# Side-chain replacements in a nanobody modelled against a secondary thiamine-phosphate synthase enzyme

The target is a bacterial secondary thiamine-phosphate synthase enzyme.

Target sequence: MHETIYVDTPKGDSLTLITEQVQEVVRDNGIQSGICFLIVPHTTAAITINSYLDPETAQDIVNDVRRLVPTRTDFHHIFDTPADAAGHIKASLIGNNETVLIEEGNLVLGDSQGLFFYDFDGPRRRKVLVKIVKG

Starting nanobody, numbered sequentially along the chain: EVQLVESGGGLVQAGGSLRLSCAASGSISKYTPMGWYRQAPGKQRVVVASIYSFGRKTYSNSVKGRFTISRDNAKNTVYLQMNSLKPEDTAVYYCWLPNETVDYYWGQGTQVTVSS

Folding the sequences together gives this model.
């Protein structure tokens, strides 16, 4: 059994802090110890862990990932726009899952770490699947 | 849109205490952290403390044991209790919160001056 978190994303590429939503799932399920698996079931979105304390870090990530995979007209993707084709590539580079330990009812994260949903084709209402294995 | 109103700054002698407050108004997600940054003259703005709505707190090493962050989620207000103040704590203190994306809101800042 898994829980589902919904994330409403703005236009374009974006990072959305979801740490508190995931912590709420852990708390509401009464989990004290275990493993939290986070899965993004979308081909143009991803999930990552990075600094939430420095807003410029998030902006740098979005800008530099866009620079690494710019929108191009020579993609072989035939069903949608060049922006969508770039989104598939960026989602593959960043990855669609994360794993976080749970101890004493809390996600185990470093002091600067937050969980971010990373969308490459906003605006969208996106999903994150949350699976917790007790242990 | 969010507005942040800071208060509680001032002049205090070394070893003294101050309590900063920041009230946030407007459309605020219950899933947002809040926090404090400071900027000393000639230096970059650096984190002092932050707090998630579920209570997890983070402090810079320079203030651990001396400062306490807390929040009242019903009032959308974050507090910074500053004890055992030192001259190096002299700075403009900024209240901070992100919106749900990378676009961040800042207060106007409140001056804290610690005399020796």
């Amino acid at each position: 059994m898994h829980e589902t978190i919904y994330v409403d994303t703005p236009k374009g590429d974006s990072l959305t802090l979801i740490t508190e939503q995931v912590q709420e799932v852990v708390r509401d399920n009464g989990i004290q110890s275990g493993i939290c698996f986070l899965i993004v079931p979308h081909t143009t979105a991803a999930i990552t862990i990075n600094s939430y304390l420095d807003p410029e870090t998030a902006q740098d990530i979005v800008n530099d990932v866009r620079r690494l995979v710019p929108t191009r007209t020579d993609f072989h993707h035939i069903f949608d726009t060049p922006a969508d084709a770039a989104g598939h590539i960026k989602a593959s580079l960043i990855g669609n899952n994360e794993t976080v330990l749970i101890e004493e009812g809390n996600l185990v994260l470093g002091d600067s770490q937050g969980l971010f949903f990373y969308d490459f084709d906003g605006p969208r209402r996106r999903k994150v699947l949350v699976k917790i294995v007790k242990g | 849109e969010v507005q942040l109103v800071e208060s509680g700054g001032g002049l205090v002698q070394a070893g003294g205490s101050l309590r900063l407050s920041c009230a946030a108004s407007g459309s605020i997600s219950k899933y947002t952290p809040m926090g404090w940054y400071r900027q000393a003259p000639g230096k970059q703005r650096v984190v002092v403390a932050s707090i998630y709505s579920f209570g997890r707190k983070t402090y810079s090493n320079s203030v651990k044991g001396r400062f306490t962050i807390s929040r009242d989620n019903a009032k959308n207000t974050v507090y910074l209790q500053m004890n055992s103040l030192k001259p190096e704590d002299t700075a403009v203190y900024y209240c901070w919160l992100p919106n749900e994306t990378v676009d961040y809101y800042w207060g106007q800042g409140t001056q804290v001056t610690v005399s020796s």

All structures are computed, and each change in binding reflects how a prediction model rates the variant's interface, not a measurement.

## 1. T32V

The CDR1 replacement T32V leaves predicted affinity about the same. Threonine and the similarly sized valine both only graze target E20, so the hydroxyl appears dispensable. The starting design remains the parent.

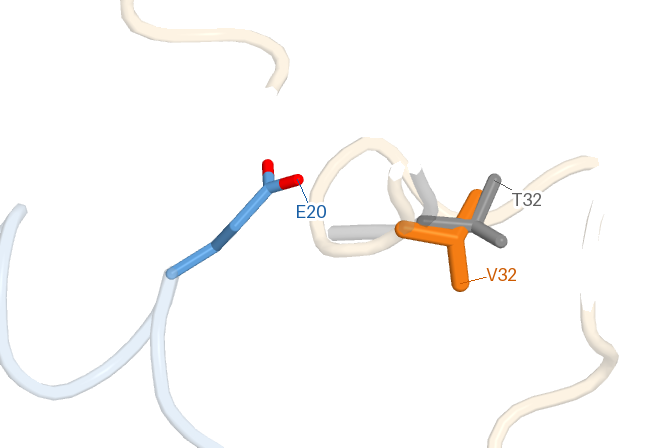
T32V beside target E20, with the old side chain in gray, the new one in orange and the target in blue. Each close-up shows one of several predicted models, with close polar atoms joined by dashes; the text follows the consensus of the predictions, so the two can differ.

## 2. T32V, Y52G and Y104H

Combining T32V with Y52G in CDR2 and Y104H in CDR3 is predicted to be harmless, and the parent stays. Glycine gives up the ring that lies against target T19, E20 and Y52, while H104 still meets target P55. New contacts, from binder V47 to target L53 and binder F54 to target E24 and R27, may offset the loss.

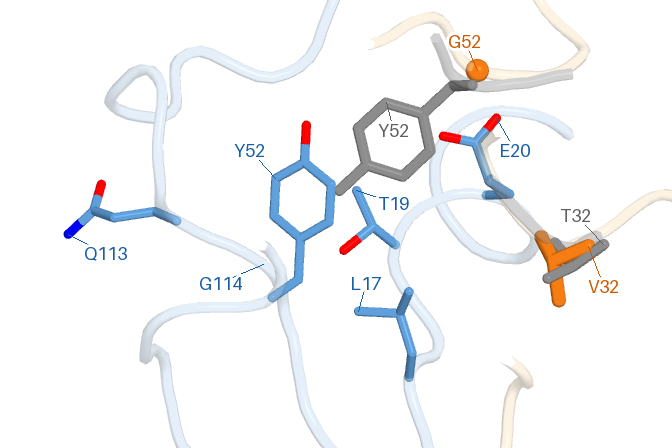
Y52G and T32V near target T19, E20 and Y52.

## 3. T101E

T101E in CDR3 is expected to hurt and is dropped. The parent's threonine rests against target P10. The variant cannot be placed reliably, so its contacts offer no explanation for why a longer, charged residue fares worse.

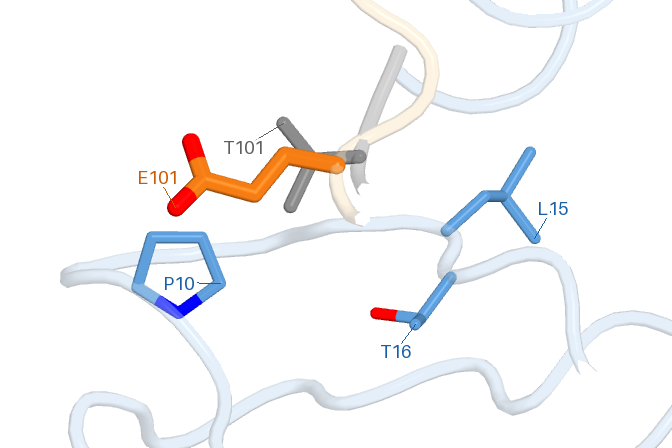
T101E with target P10, L15 and T16.

## 4. K30N, F54H and Y104W

Predicted affinity falls sharply with K30N, F54H and Y104W, one in each CDR. In the parent, K30 forms a salt bridge with target E24, F54 lies against target E20 and Q23, and Y104 meets target P55. The variant's position is uncertain, and no single replacement can be blamed.

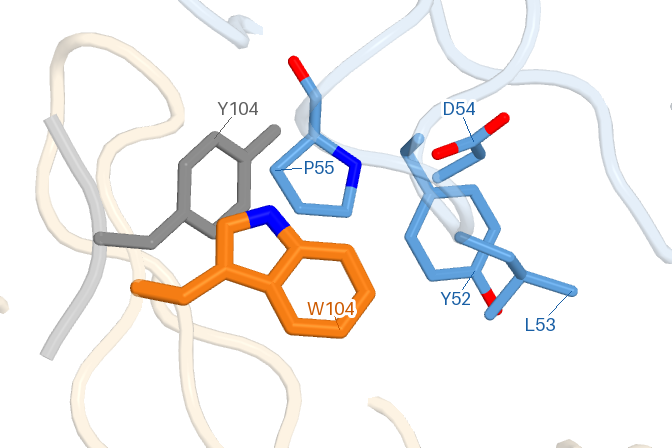
Y104W beside target Y52, L53, D54 and P55.

## 5. Y52W and F54L

With Y52W and F54L in CDR2, predicted affinity rises sharply. Tryptophan keeps the contacts with target T19, E20 and Y52, reaches target L17 and adds a hydrogen bond to target Y52. Leucine lies along target E20, Q23 and now E24, and its backbone bonds to E20. A broader ring and a flexible aliphatic neighbour probably fit this helix and the adjoining surface more closely, though their contributions are not separated. Both enter the parent.

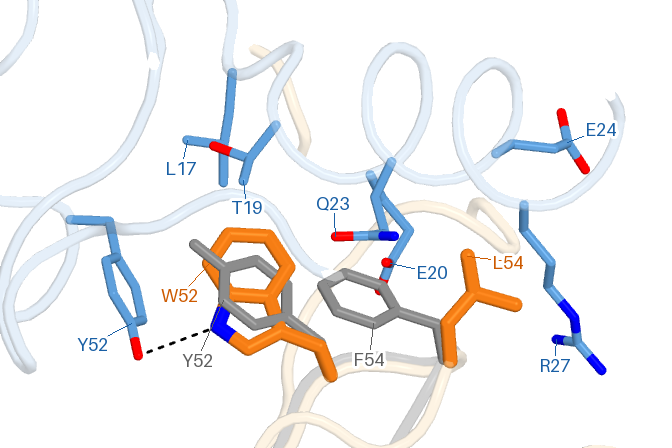
Y52W and F54L with target L17, T19, E20, Q23, E24 and Y52.

## 6. W96I, E100Q and Y104E

The CDR3 set W96I, E100Q and Y104E is predicted to be very harmful. Isoleucine loses the tryptophan's packing against target Y52 and L53, and residue 100 loses its backbone pairing with target L17. E104 still meets target P55 but lacks the tyrosine's hydrogen bond to the target Y52 backbone. Removing two aromatic side chains may unseat the loop.

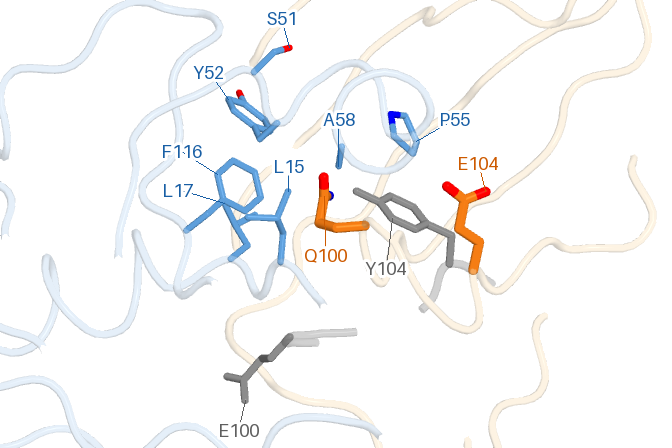
E100Q and Y104E near target L17, Y52 and P55, with the old binder laid onto the new pose.

## 7. P33V

P33V in CDR1 is expected to make little difference and is not kept. Proline touches target L17 and Y52, whereas valine touches only the latter. Either small nonpolar residue seems adequate here.

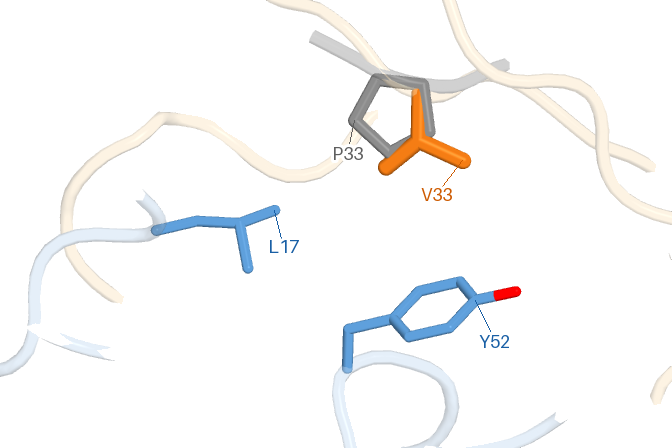
P33V beside target L17 and Y52.

## 8. W96V

Predicted affinity falls with W96V alone, at the base of CDR3. Tryptophan covers target Y52 and L53, while valine makes no lasting contact. Hydrophobicity is apparently insufficient without the reach to meet this target loop.

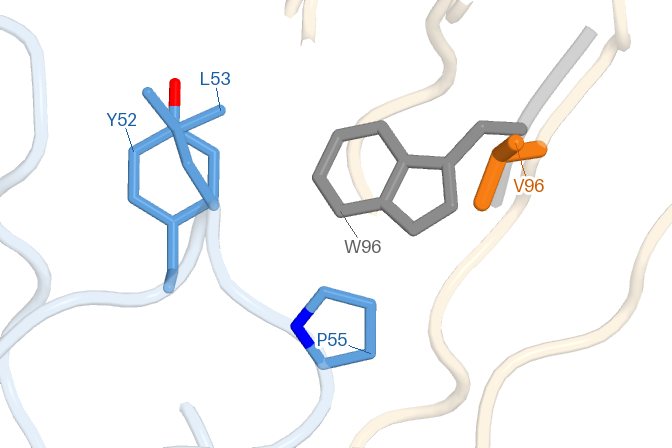
W96V with target Y52, L53 and P55.

## 9. E100Q

On its own, E100Q in CDR3 is expected to help. The backbone pairing with target L17 persists, and glutamine adds hydrogen bonds to that residue's backbone and to target Q21. Its amide can donate hydrogen bonds where a carboxylate cannot, which probably explains the gain. Q100 joins the parent, and the loss in trial 6 now points toward the accompanying replacements.

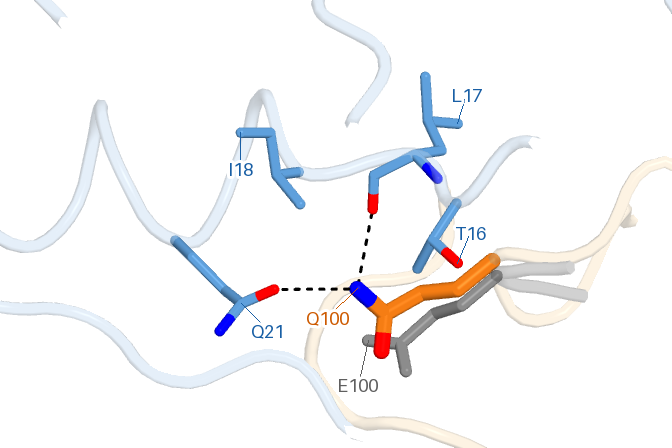
E100Q with target T16, L17, I18 and Q21.

## 10. Y31H and L54I

Pairing Y31H in CDR1 with L54I in CDR2 lowers predicted affinity steeply. Histidine preserves the tyrosine's contacts with target E20, Q21 and E24. Isoleucine retains only target Q23, losing E20, E24 and R27 on the same helix. Binder W52 also loses its packing against target L17 and Y52. Branching near the backbone at position 54 may displace CDR2, although that replacement is not tested alone.

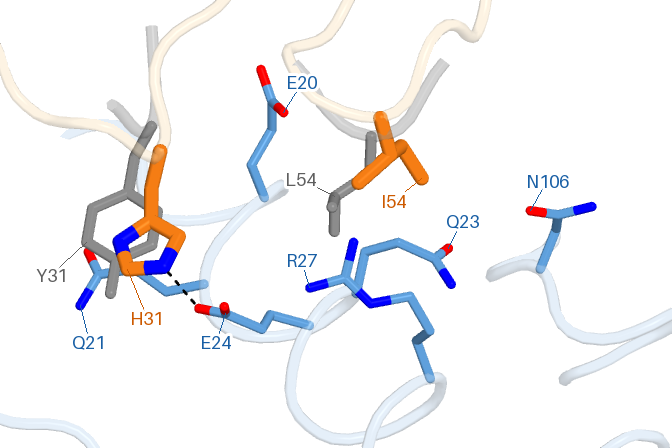
Y31H and L54I with target E20, Q21, Q23, E24 and R27.

## 11. P33V, Q100A and Y104H

Together, P33V, Q100A and Y104H are expected to hurt badly. Alanine contacts target L15 and F116 but forfeits the hydrogen bonds to target L17 and Q21. Histidine bonds to the target backbone at P55 instead of Y52. Since P33V alone is neutral in trial 7, the CDR3 replacements are the likelier cause.

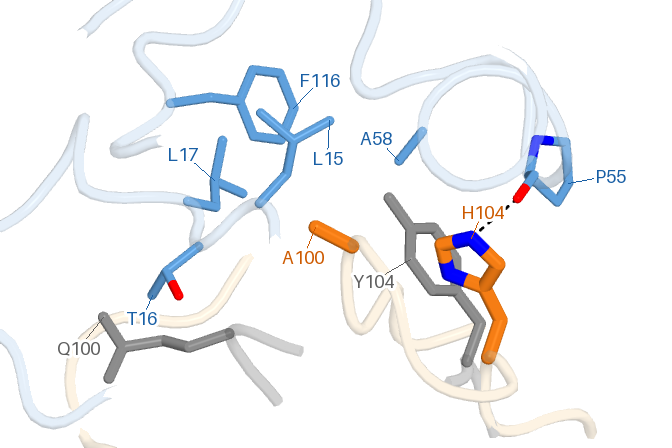
Q100A and Y104H near target L15, L17, P55 and F116, with the old binder overlaid on the new pose.

## 12. Y31W, S50D and T58N

Y31W in CDR1, with S50D and T58N in CDR2, is predicted to be harmful. Tryptophan stays against target E20 and Q21 but loses the packing and hydrogen bond with target E24. D50 retains serine's hydrogen bond to target Y52, and N58 adds another while still touching target D111. The lost helix contact, or the cost of burying an aspartate, may outweigh that addition.

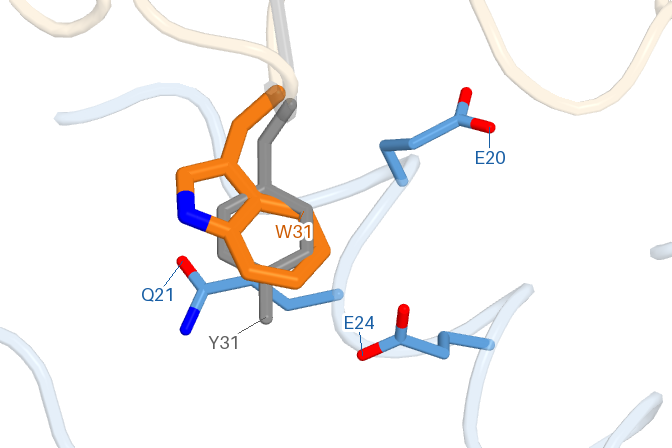
Y31W beside target E20, Q21 and E24.

## 13. N99S, Q100A and T101I

A large fall in predicted affinity follows N99S, Q100A and T101I in CDR3. Position 99 has no stable contact before or after, and I101 meets target P10 where threonine only brushes target L15. Alanine trades the bonds to target L17 and Q21 for a backbone bond to target T16, plausibly the main cost.

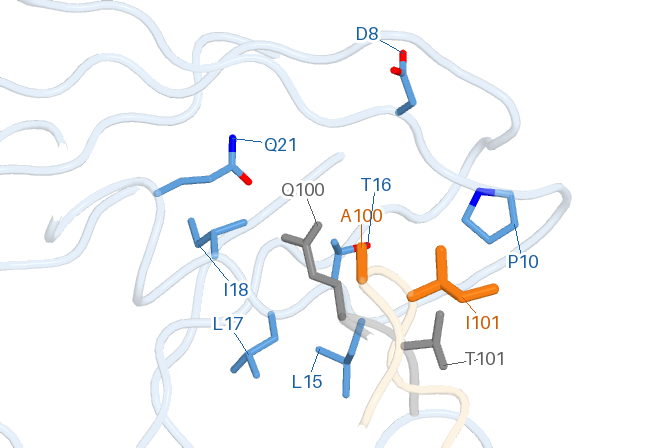
Q100A and T101I with target P10, L15, T16, L17 and Q21.

## 14. Q100A and Y104H

Q100A and Y104H, this time without P33V, are predicted to be very harmful. Alanine only skims target L15, T16 and L17, and histidine again moves its hydrogen bond to target P55. Binder T101 gains contacts with target L15, A58 and V62, suggesting a shifted loop that does not make up for the lost bonds.

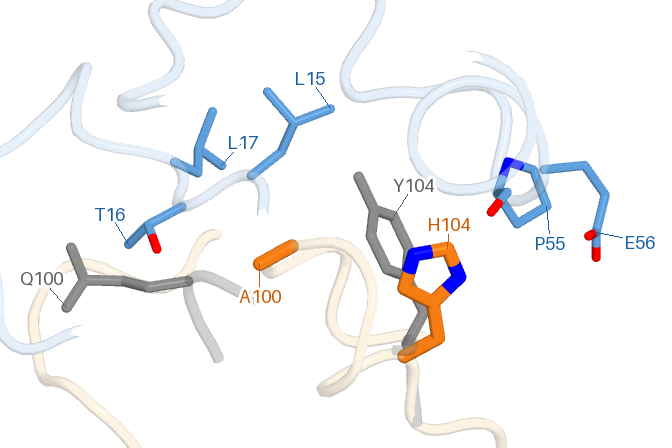
Q100A and Y104H near target L15, T16, L17 and P55, with the old binder superposed on the new pose.

## 15. L54F and Y104N

Predicted affinity drops with L54F in CDR2 and Y104N in CDR3. Phenylalanine keeps target E20 and Q23 but loses target E24 and R27, along with the backbone bond to E20. Asparagine bonds to the target backbone at P55 rather than Y52, and binder Q100 loses its bonds to target L17. Either replacement could be responsible.

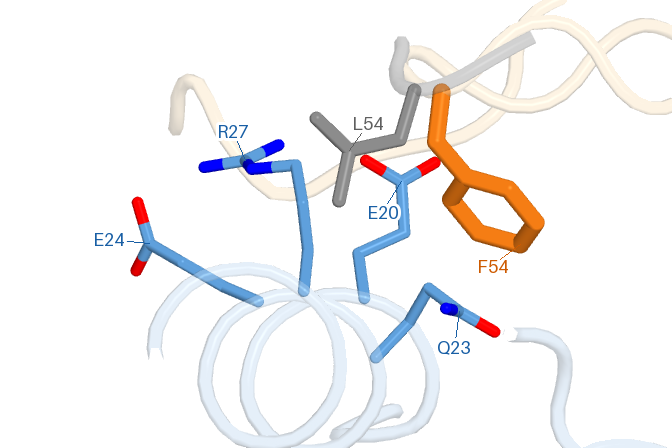
L54F beside target E20, Q23, E24 and R27.

## 16. Y31Q, L54Y and Q100N

Y31Q, L54Y and Q100N, spread across the three CDRs, are expected to hurt greatly. Q31 retains only target E20, and Y54, like phenylalanine, meets only target E20 and Q23. N100 touches target T16 but loses the bonds to target L17 and Q21, perhaps because its amide sits on a shorter arm. All three lose contact with the same helix.

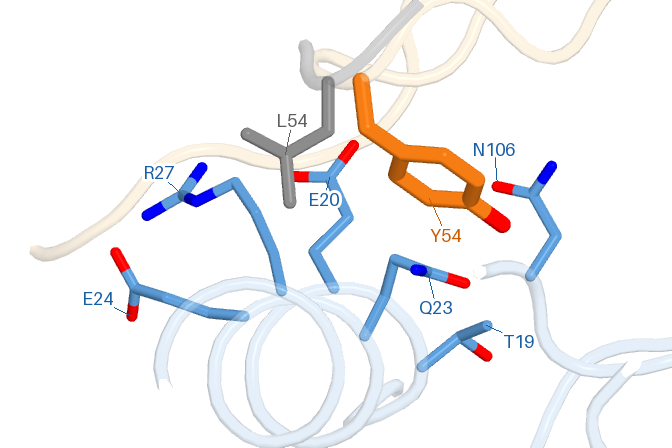
L54Y with target E20, Q23, E24 and R27.

## 17. P33V, S53R and P98L

P33V in CDR1, S53R in CDR2 and P98L in CDR3 are together predicted to be helpful, and all are carried forward. L98 presses against target L17 and Y52, where proline only grazes the former. V33 again keeps target Y52 and releases L17. R53 keeps the backbone bond to target E20 but loses serine's side-chain bond, and forms no salt bridge. Better nonpolar filling by leucine is a plausible but unisolated cause.

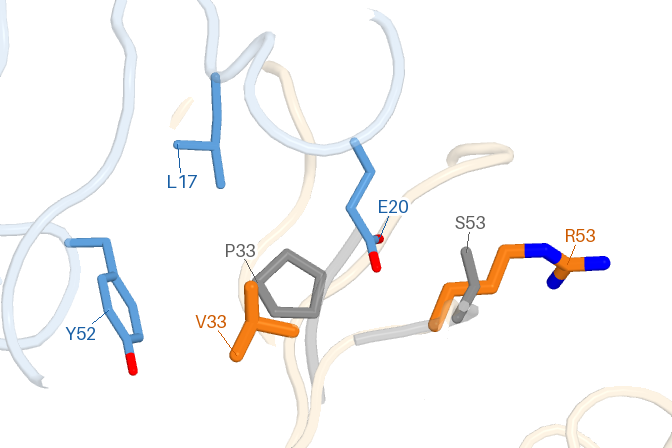
P33V and S53R with target L17, E20 and Y52.

## Final design and what the predictions favor

The best design comes from trial 17 and carries P33V, Y52W, S53R, F54L, P98L and E100Q. Its predicted affinity is far above that of the start, and its interface is modelled with confidence.

Final sequence: EVQLVESGGGLVQAGGSLRLSCAASGSISKYTVMGWYRQAPGKQRVVVASIWRLGRKTYSNSVKGRFTISRDNAKNTVYLQMNSLKPEDTAVYYCWLLNQTVDYYWGQGTQVTVSS

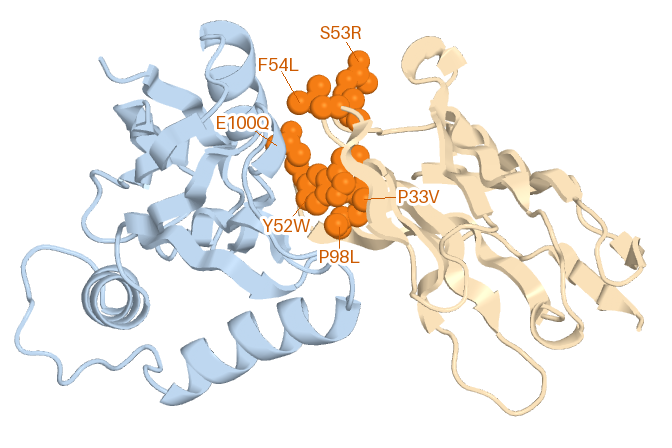
The final complex, with the target in pale blue, the binder in pale orange and side chains that differ from the start as orange spheres.

The predictions favor large nonpolar side chains over target L17, Y52 and L53, supplied by binder W52, W96 and L98, with either proline or valine at binder position 33. Along the target helix from E20 to E24, they favor tyrosine at binder position 31 and leucine at 54. Binder position 100 is best served by glutamine, whose neutral amide reaches target Q21 and the L17 backbone. At binder position 104, tyrosine both covers target P55 and bonds to the target Y52 backbone.

Single replacements argue against shrinking binder W96 to valine and against glutamate at 100 or 101. Evidence from combinations, which is less certain, argues against isoleucine or aromatic rings at 54, shorter residues at 100, and replacing Y31 or Y104, although histidine at 104 is tolerated in one early variant.